# Side-chain requirements for a minibinder against YALI0E05511p

The chosen site on YALI0E05511p, from *Yarrowia lipolytica*, poses a mixed chemical problem. A helix rich in nonpolar side chains lies beside strands and loops bearing acidic and hydroxyl groups, and a binder must cover the former without leaving the latter buried and unpaired. A helical minibinder of 93 residues was varied against this surface. All structures and outcomes were model predictions, and experiments might show otherwise.

Target: MNTITVASDEYREYASITTRHPYNLILNLILRYLTPNPNPCYYLYNQPRPTYNASPLQITQITMPVLKVVAKISDQFPCLTDVLYVQNITGTISSQDPKYPFEAVITSGHDVIRTTKSGQTAILDAVLVGHLKDSDKKFLMKYSGHLNFSPELVEVLTGKKTEHGPPGNVKSFGTIELDEEAKDDKESWVVGQTMVGNGRFFRDGEDLFVEYLTEFM

Starting design: ESKKEKRKMRLVVALLNIALKQLRALIEAYENGEAELEEVEEKIKMFEKALESNKKKYPFEPWDKRQLEKQFEEVKELFKKAIKRRKEREEKR

Co-folded model of the target and the binder:
């Protein structure tokens, strides 16, 4: 916020100024990670410890998640200047509520992640495939999403942290399809609904993961 | 030989690409009077150092190397134009 030209003469709308503050911080974190002998002066002195109690009302957890999707996304490949292709995604899907049974293994998948013009966000376009644990019947999950870069996310991506705070940096919207033979199975409740995921990133050793807590509409 | 090193190289390329987009946004902020010249100059110098050191450290794919270099030259030209345009607006006041 202190990078604005307020001293020159004019007030500016704080909402627009706030969006520019993350630019400088995120860029600085990336460049310091990439620089072999960084300046020992850290901007950690400038990390505020204000209580961000003000107005979390809109982003609070308002529903109970039904599924937890955990996906290994370590295998990343830059394929265009603004596109990162995540390949060979594996992982698990598990129910968080016994009224909605669903246990599955993600055996393959990809995500086409496109950084937007501002460089502050990215658009996700993903397909995950695999099978139910008990019956070996197949599923196909397709989702799109929106990722917000944040200082904490960058620290997880670069390995400075193993996880970041509560879900919210990435949101996903999509569907799950099941094998035709599973249409009457206990897992069939997933079909025909829109899933909405709130995600966070974490590392286990050098492996990078995303965890979505998902709900259905 | 290390899959670990290839993944690190790919992460570095991805981060450099993201940084280039953030530099463009910072230059736009500068042109609009929302950032200062010294701030942009500092980040450009940091990016140049990061790009050069990592080009030496990692065997970037030829396309990635060419695109990173091309994009950085475009960023430097964009900054030169932004300086000129901001100076001209301020002189008309």
């Amino acid at each position: 916020m202190n990078t604005i030209t307020v001293a020159s003469d004019e007030y500016r709308e704080y909402a627009s100024i706030t969006t520019r503050h993350p630019y400088n911080l995120i860029l600085n974190l990336i460049l310091r990670y990439l620089t072999p002998n960084p300046n020992p002066c850290y901007y950690l002195y400038n990390q505020p410890r204000p209580t961000y109690n003000a107005s979390p009302l809109q982003i609070t957890q308002i529903t109970m998640p039904v599924l937890k999707v955990v996906a290994k996304i370590s295998d990343q490949f830059p394929c265009l200047t603004d596109v990162l292709y995540v390949q060979n995604i594996t992982g698990t899907i598990s129910s968080q509520d016994p009224k909605y049974p669903f246990e599955a293994v993600i055996t393959s998948g990809h995500d086409v992640i496109r950084t937007t013009k501002s460089g502050q966000t990215a658009i996700l376009d993903a397909v995950l495939v695999g099978h139910l644990k008990d019956s070996d019947k197949k599923f196909l999950m397709k989702y799109s999403g929106h990722l917000n870069f944040s200082p904490e996310l960058v620290e997880v991506l670069t390995g400075k942290k193993t996880e970041h705070g509560p879900p919210g940096n990435v949101k996903s919207f999509g569907t799950i399809e099941l094998d035709e033979e599973a249409k009457d199975d206990k897992e069939s409740w997933v079909v025909g609904q829109t899933m909405v995921g709130n995600g966070r990133f974490f590392r286990d050793g050098e492996d990078l993961f995303v965890e979505y807590l998902t709900e259905f509409m | 030989e290390s899959k670990k090193e290839k993944r690190k190289m790919r992460l570095v390329v991805a981060l450099l690409n993201i940084a280039l987009k953030q530099l463009r946004a910072l230059i736009e902020a500068y042109e609009n009077g929302e950032a200062e010249l010294e701030e942009v100059e500092e980040k450009i110098k940091m990016f140049e150092k990061a790009l050069e050191s990592n080009k030496k450290k990692y065997p970037f794919e030829p396309w990635d190397k060419r695109q990173l270099e091309k994009q950085f030259e475009e960023v430097k030209e964009l900054f030169k134009k932004a300086i000129k345009r901001r100076k001209e607006r301020e002189e008309k006041r």

## 1. E34L

E34L left predicted affinity essentially unchanged from the starting design. Neither glutamate nor leucine at this binder loop position made lasting contact with the target, so the added nonpolar surface apparently had nothing to cover.

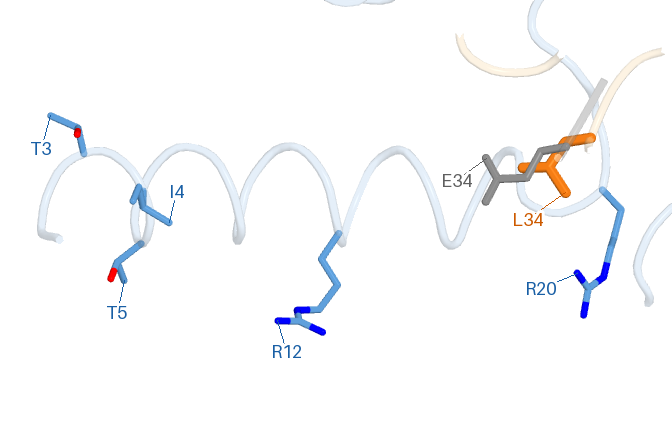
E34L near target T3, I4, T5, R12 and R20, with the old side chain gray, the new one orange and target residues blue. In every panel, a dashed line is a polar contact in that particular model; the text follows the consensus of the predictions, so the two can differ.

## 2. G33A

G33A was predicted to bind about as well as the starting design. This neighbouring loop position stayed clear of the target with or without the methyl group, and the change was not kept.

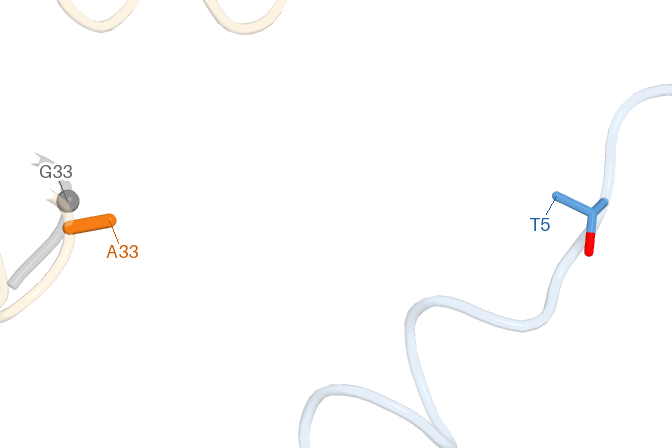
G33A near target T5.

## 3. L15K+E34R

L15K+E34R was far less likely to bind, by the model. L15, in the binder's first helix, had rested against target I30, Y33 and L34, whereas the variant could not be placed reliably. Burying a charge in that nonpolar patch was the likely cause, although E34R was not tested separately.

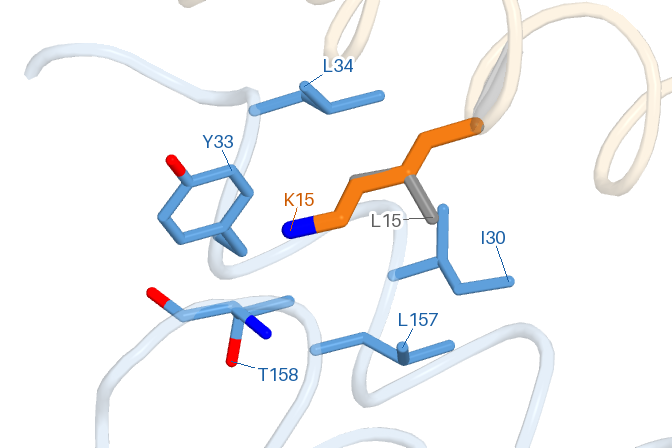
L15K laid onto the earlier design's pose, with target I30, Y33, L34, L157 and T158.

## 4. A25G+K43S

With A25G+K43S, predicted affinity held roughly steady. Binder A25 had lain against target Y23, while K43, in the second helix, had hydrogen-bonded to target N24 and touched L27 and N28. Both smaller replacements only grazed the target, suggesting that the original contacts contributed little overall. The starting design remained the running best.

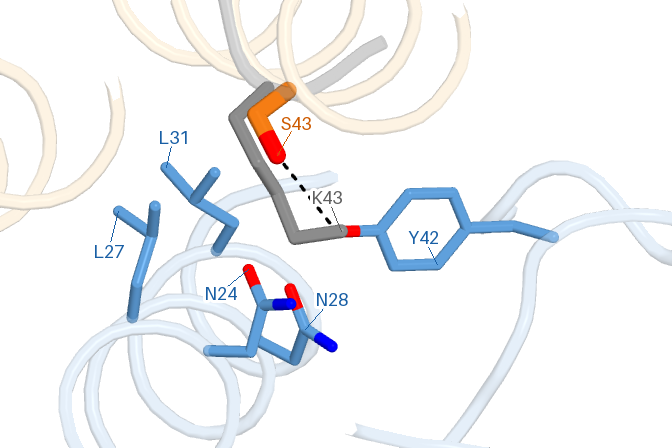
K43S with target N24, L27, N28, L31 and Y42.

## 5. E1M+K43N

E1M+K43N was predicted to bind better and became the running best. Binder residue 1 stayed away from the target. N43 preserved the hydrogen bond to target N24 and the contact with L27, while binder Q22 gained a hydrogen bond to the L27 backbone. A short, neutral amide may have suited this partly nonpolar spot, but neither change could be credited alone.

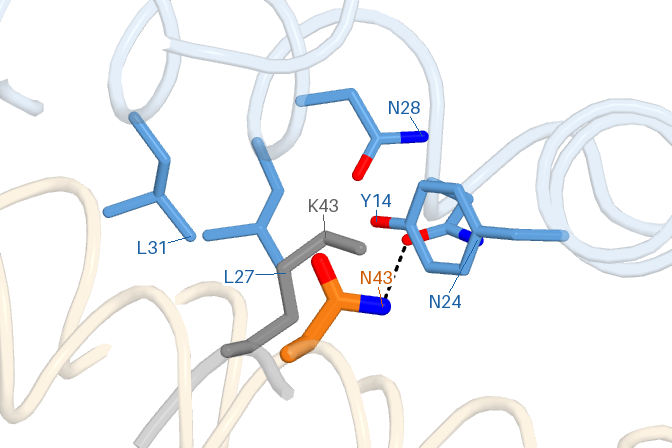
K43N with target Y14, N24, L27, N28 and L31.

## 6. A19I+L26F

Predicted affinity fell with A19I+L26F. In the first helix, I19 pressed against target L27, I30 and L31, which alanine had only brushed, and F26 leaned on target N24. Binder Q22, however, lost contact with target I26. The added bulk may have crowded the two helices, though either change could have been responsible.

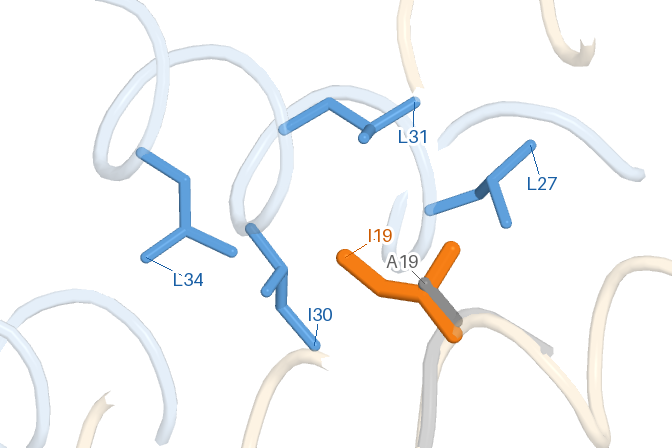
A19I with target L27, I30, L31 and L34.

## 7. N43Q+S53I

N43Q+S53I made no appreciable difference to predicted binding and was set aside. Q43 still touched target L27 but gave up the hydrogen bond to N24. Further along the second helix, residue 53 exchanged its contact with target P36 for one with T35. The N24 bond thus seemed dispensable, unless the isoleucine compensated for it.

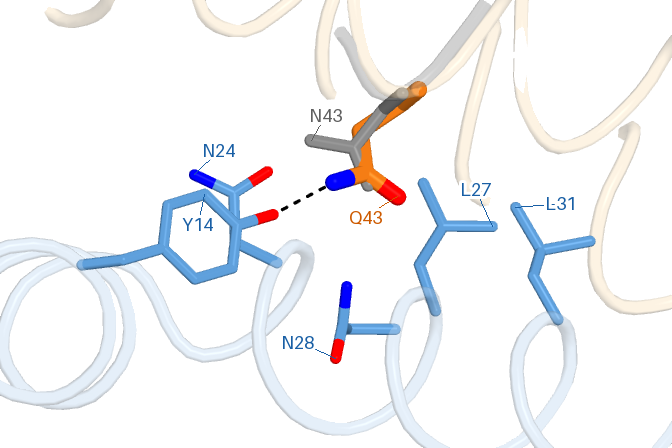
N43Q with target Y14, N24, L27, N28 and L31.

## 8. R7K

By the model, R7K was about as likely to bind as the running best, which was retained. Arginine, early in the first helix, had formed a salt bridge with target D207, whereas lysine merely skimmed S74 and D75. That ion pair may have been worth little, as is common where water competes for the charges.

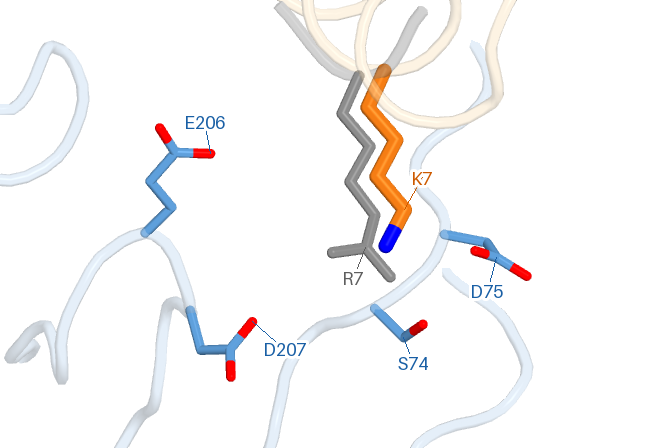
R7K with target S74, D75, E206 and D207.

## 9. K45E

Predicted affinity was similarly unmoved by K45E, which was not kept. Lysine at this second-helix position had no regular partner on the target, and glutamate only just reached target N39. The position was probably too peripheral for its charge to matter.

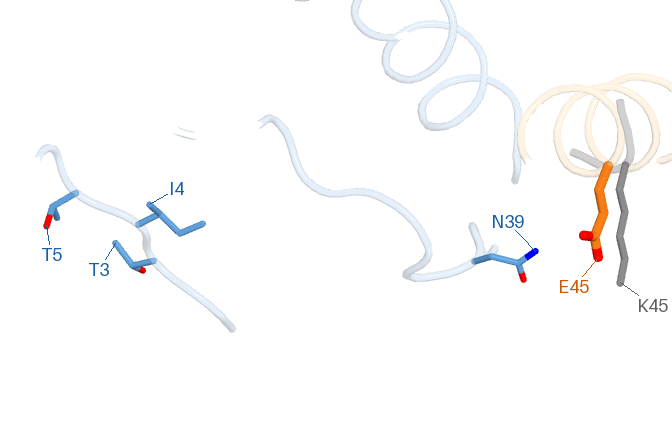
K45E with target T3, I4, T5 and N39.

## 10. Q22L

Q22L raised predicted affinity and was carried forward. Glutamine, in the first helix, had touched target I26, L27 and G119 and hydrogen-bonded to the backbones of the latter two. Leucine gave up those bonds, kept all these neighbours and also reached target Y23. This largely nonpolar recess evidently suited a hydrocarbon better than an amide, which is costly to strip of water.

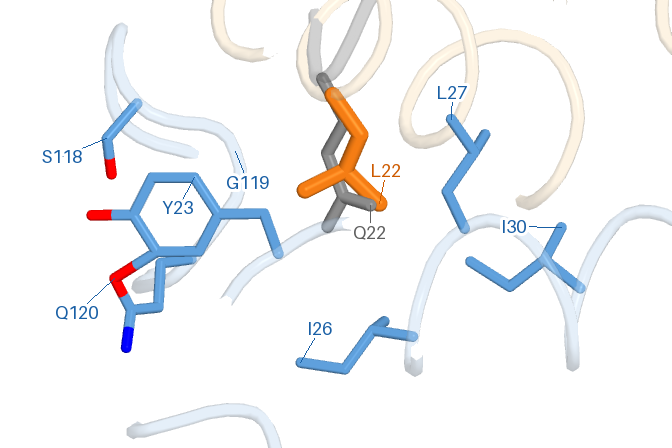
Q22L with target Y23, I26, L27, I30 and G119.

## 11. L22M+Q71T

L22M+Q71T was predicted to bind worse than the running best. Methionine retained target I26, L27 and G119 but traded Y23 for I30. Residue 71, in the third helix, was out of contact before and after. Leucine's branched shape may have fitted better than a flexible chain, although an indirect effect of Q71T could not be excluded.

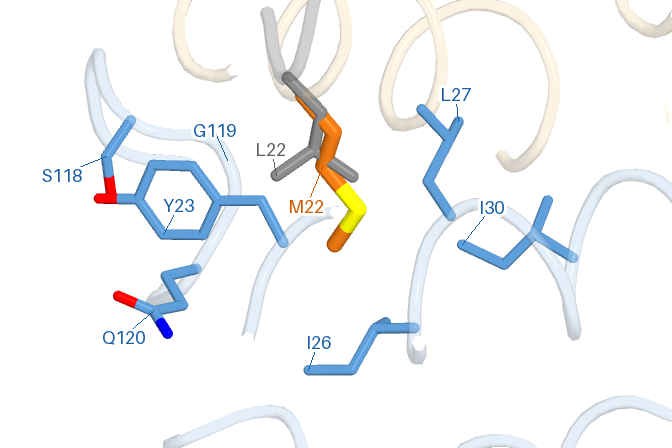
L22M with target Y23, I26, L27, I30 and G119.

## 12. F47I+Q71N

The model judged F47I+Q71N less likely to bind. Isoleucine in the second helix still met target L31, as phenylalanine had, and N71 came marginally within reach of target T81. Binder W63 and Q67 both lost contact with T81, despite new polar contacts elsewhere. Either change might have shifted the third helix, so the cause remained uncertain.

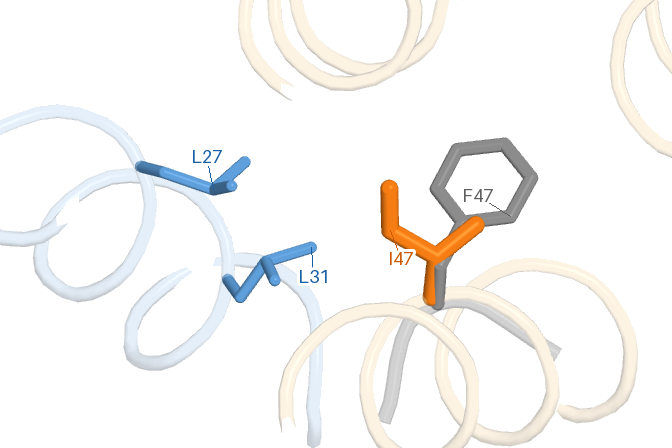
F47I with target L27 and L31.

## 13. L22K

Predicted affinity dropped with L22K. Lysine kept leucine's contacts with target Y23, I26, L27 and G119 and added a hydrogen bond to Q120. That bond presumably did not repay the cost of bringing a charge into nonpolar surroundings, in keeping with leucine's advantage over glutamine.

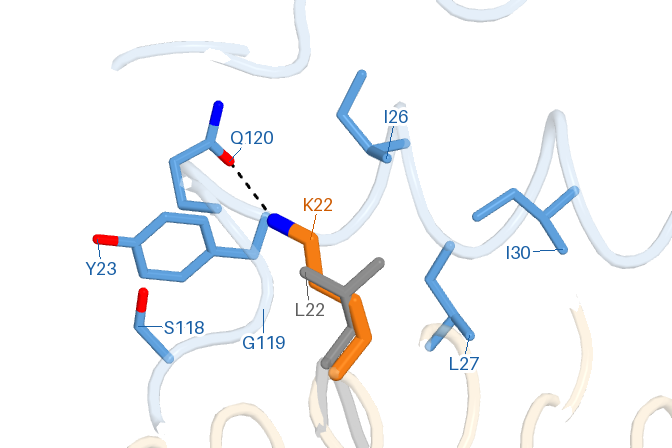
L22K with target Y23, I26, L27, G119 and Q120.

## 14. K21F

K21F was predicted to bind far worse, and no dependable arrangement of the complex emerged. Lysine, in the first helix, had lain among target D82, T115 and G119. A rigid aromatic ring probably suited this polar, acidic loop region poorly, since it could neither offset the charge nor donate a hydrogen bond.

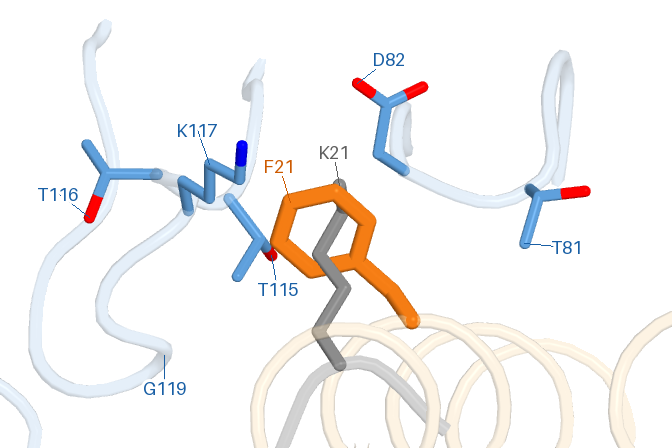
K21F with target T81, D82, T115, T116, K117 and G119.

## 15. A14I

With A14I, predicted affinity rose, and the variant became the running best. Alanine in the first helix had scarcely reached target L84, whereas isoleucine settled against Q76, P78 and L84, apparently filling vacant space. Nearby, binder R7 gained a salt bridge to target D75 and R10 a hydrogen bond to the Q76 backbone. Binder N17 and N43 lost their hydrogen bonds to target T81 and N24, respectively.

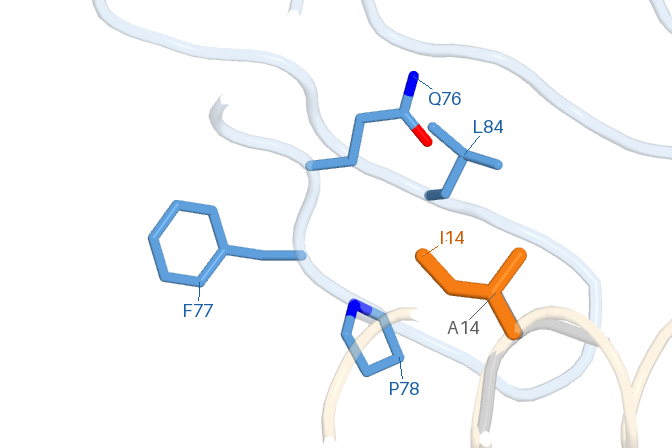
A14I with target Q76, F77, P78 and L84.

## What the predictions favoured at this site

The best design overall carried E1M+A14I+Q22L+K43N. It was predicted to bind far better than the starting design, with a confidently modelled interface.

Final design: MSKKEKRKMRLVVILLNIALKLLRALIEAYENGEAELEEVEENIKMFEKALESNKKKYPFEPWDKRQLEKQFEEVKELFKKAIKRRKEREEKR

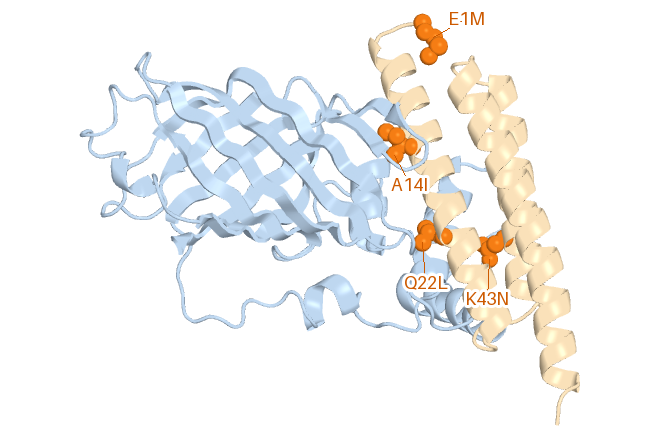
The final complex, with the target pale blue, the binder pale orange and side chains that differ from the start as orange spheres.

The binder's first helix carried most of the interface. The predictions favoured branched nonpolar side chains there: isoleucine at 14 against target P78 and L84, leucine at 22 against target I26 and L27, and probably leucine at 15 against target I30, Y33 and L34. Position 21, facing target D82 and T115, favoured lysine over an aromatic ring. Binder F47 on target L31, and W63 and Q67 on target T81, appeared to provide support, while positions 7, 33, 34, 43 and 45 tolerated substitution.

The predictions argued against charge in the nonpolar patches, a ring at 21, and added bulk at 19 and 26 together. Overall, they favoured matching each side chain to the space and polarity of its surroundings over adding hydrogen bonds.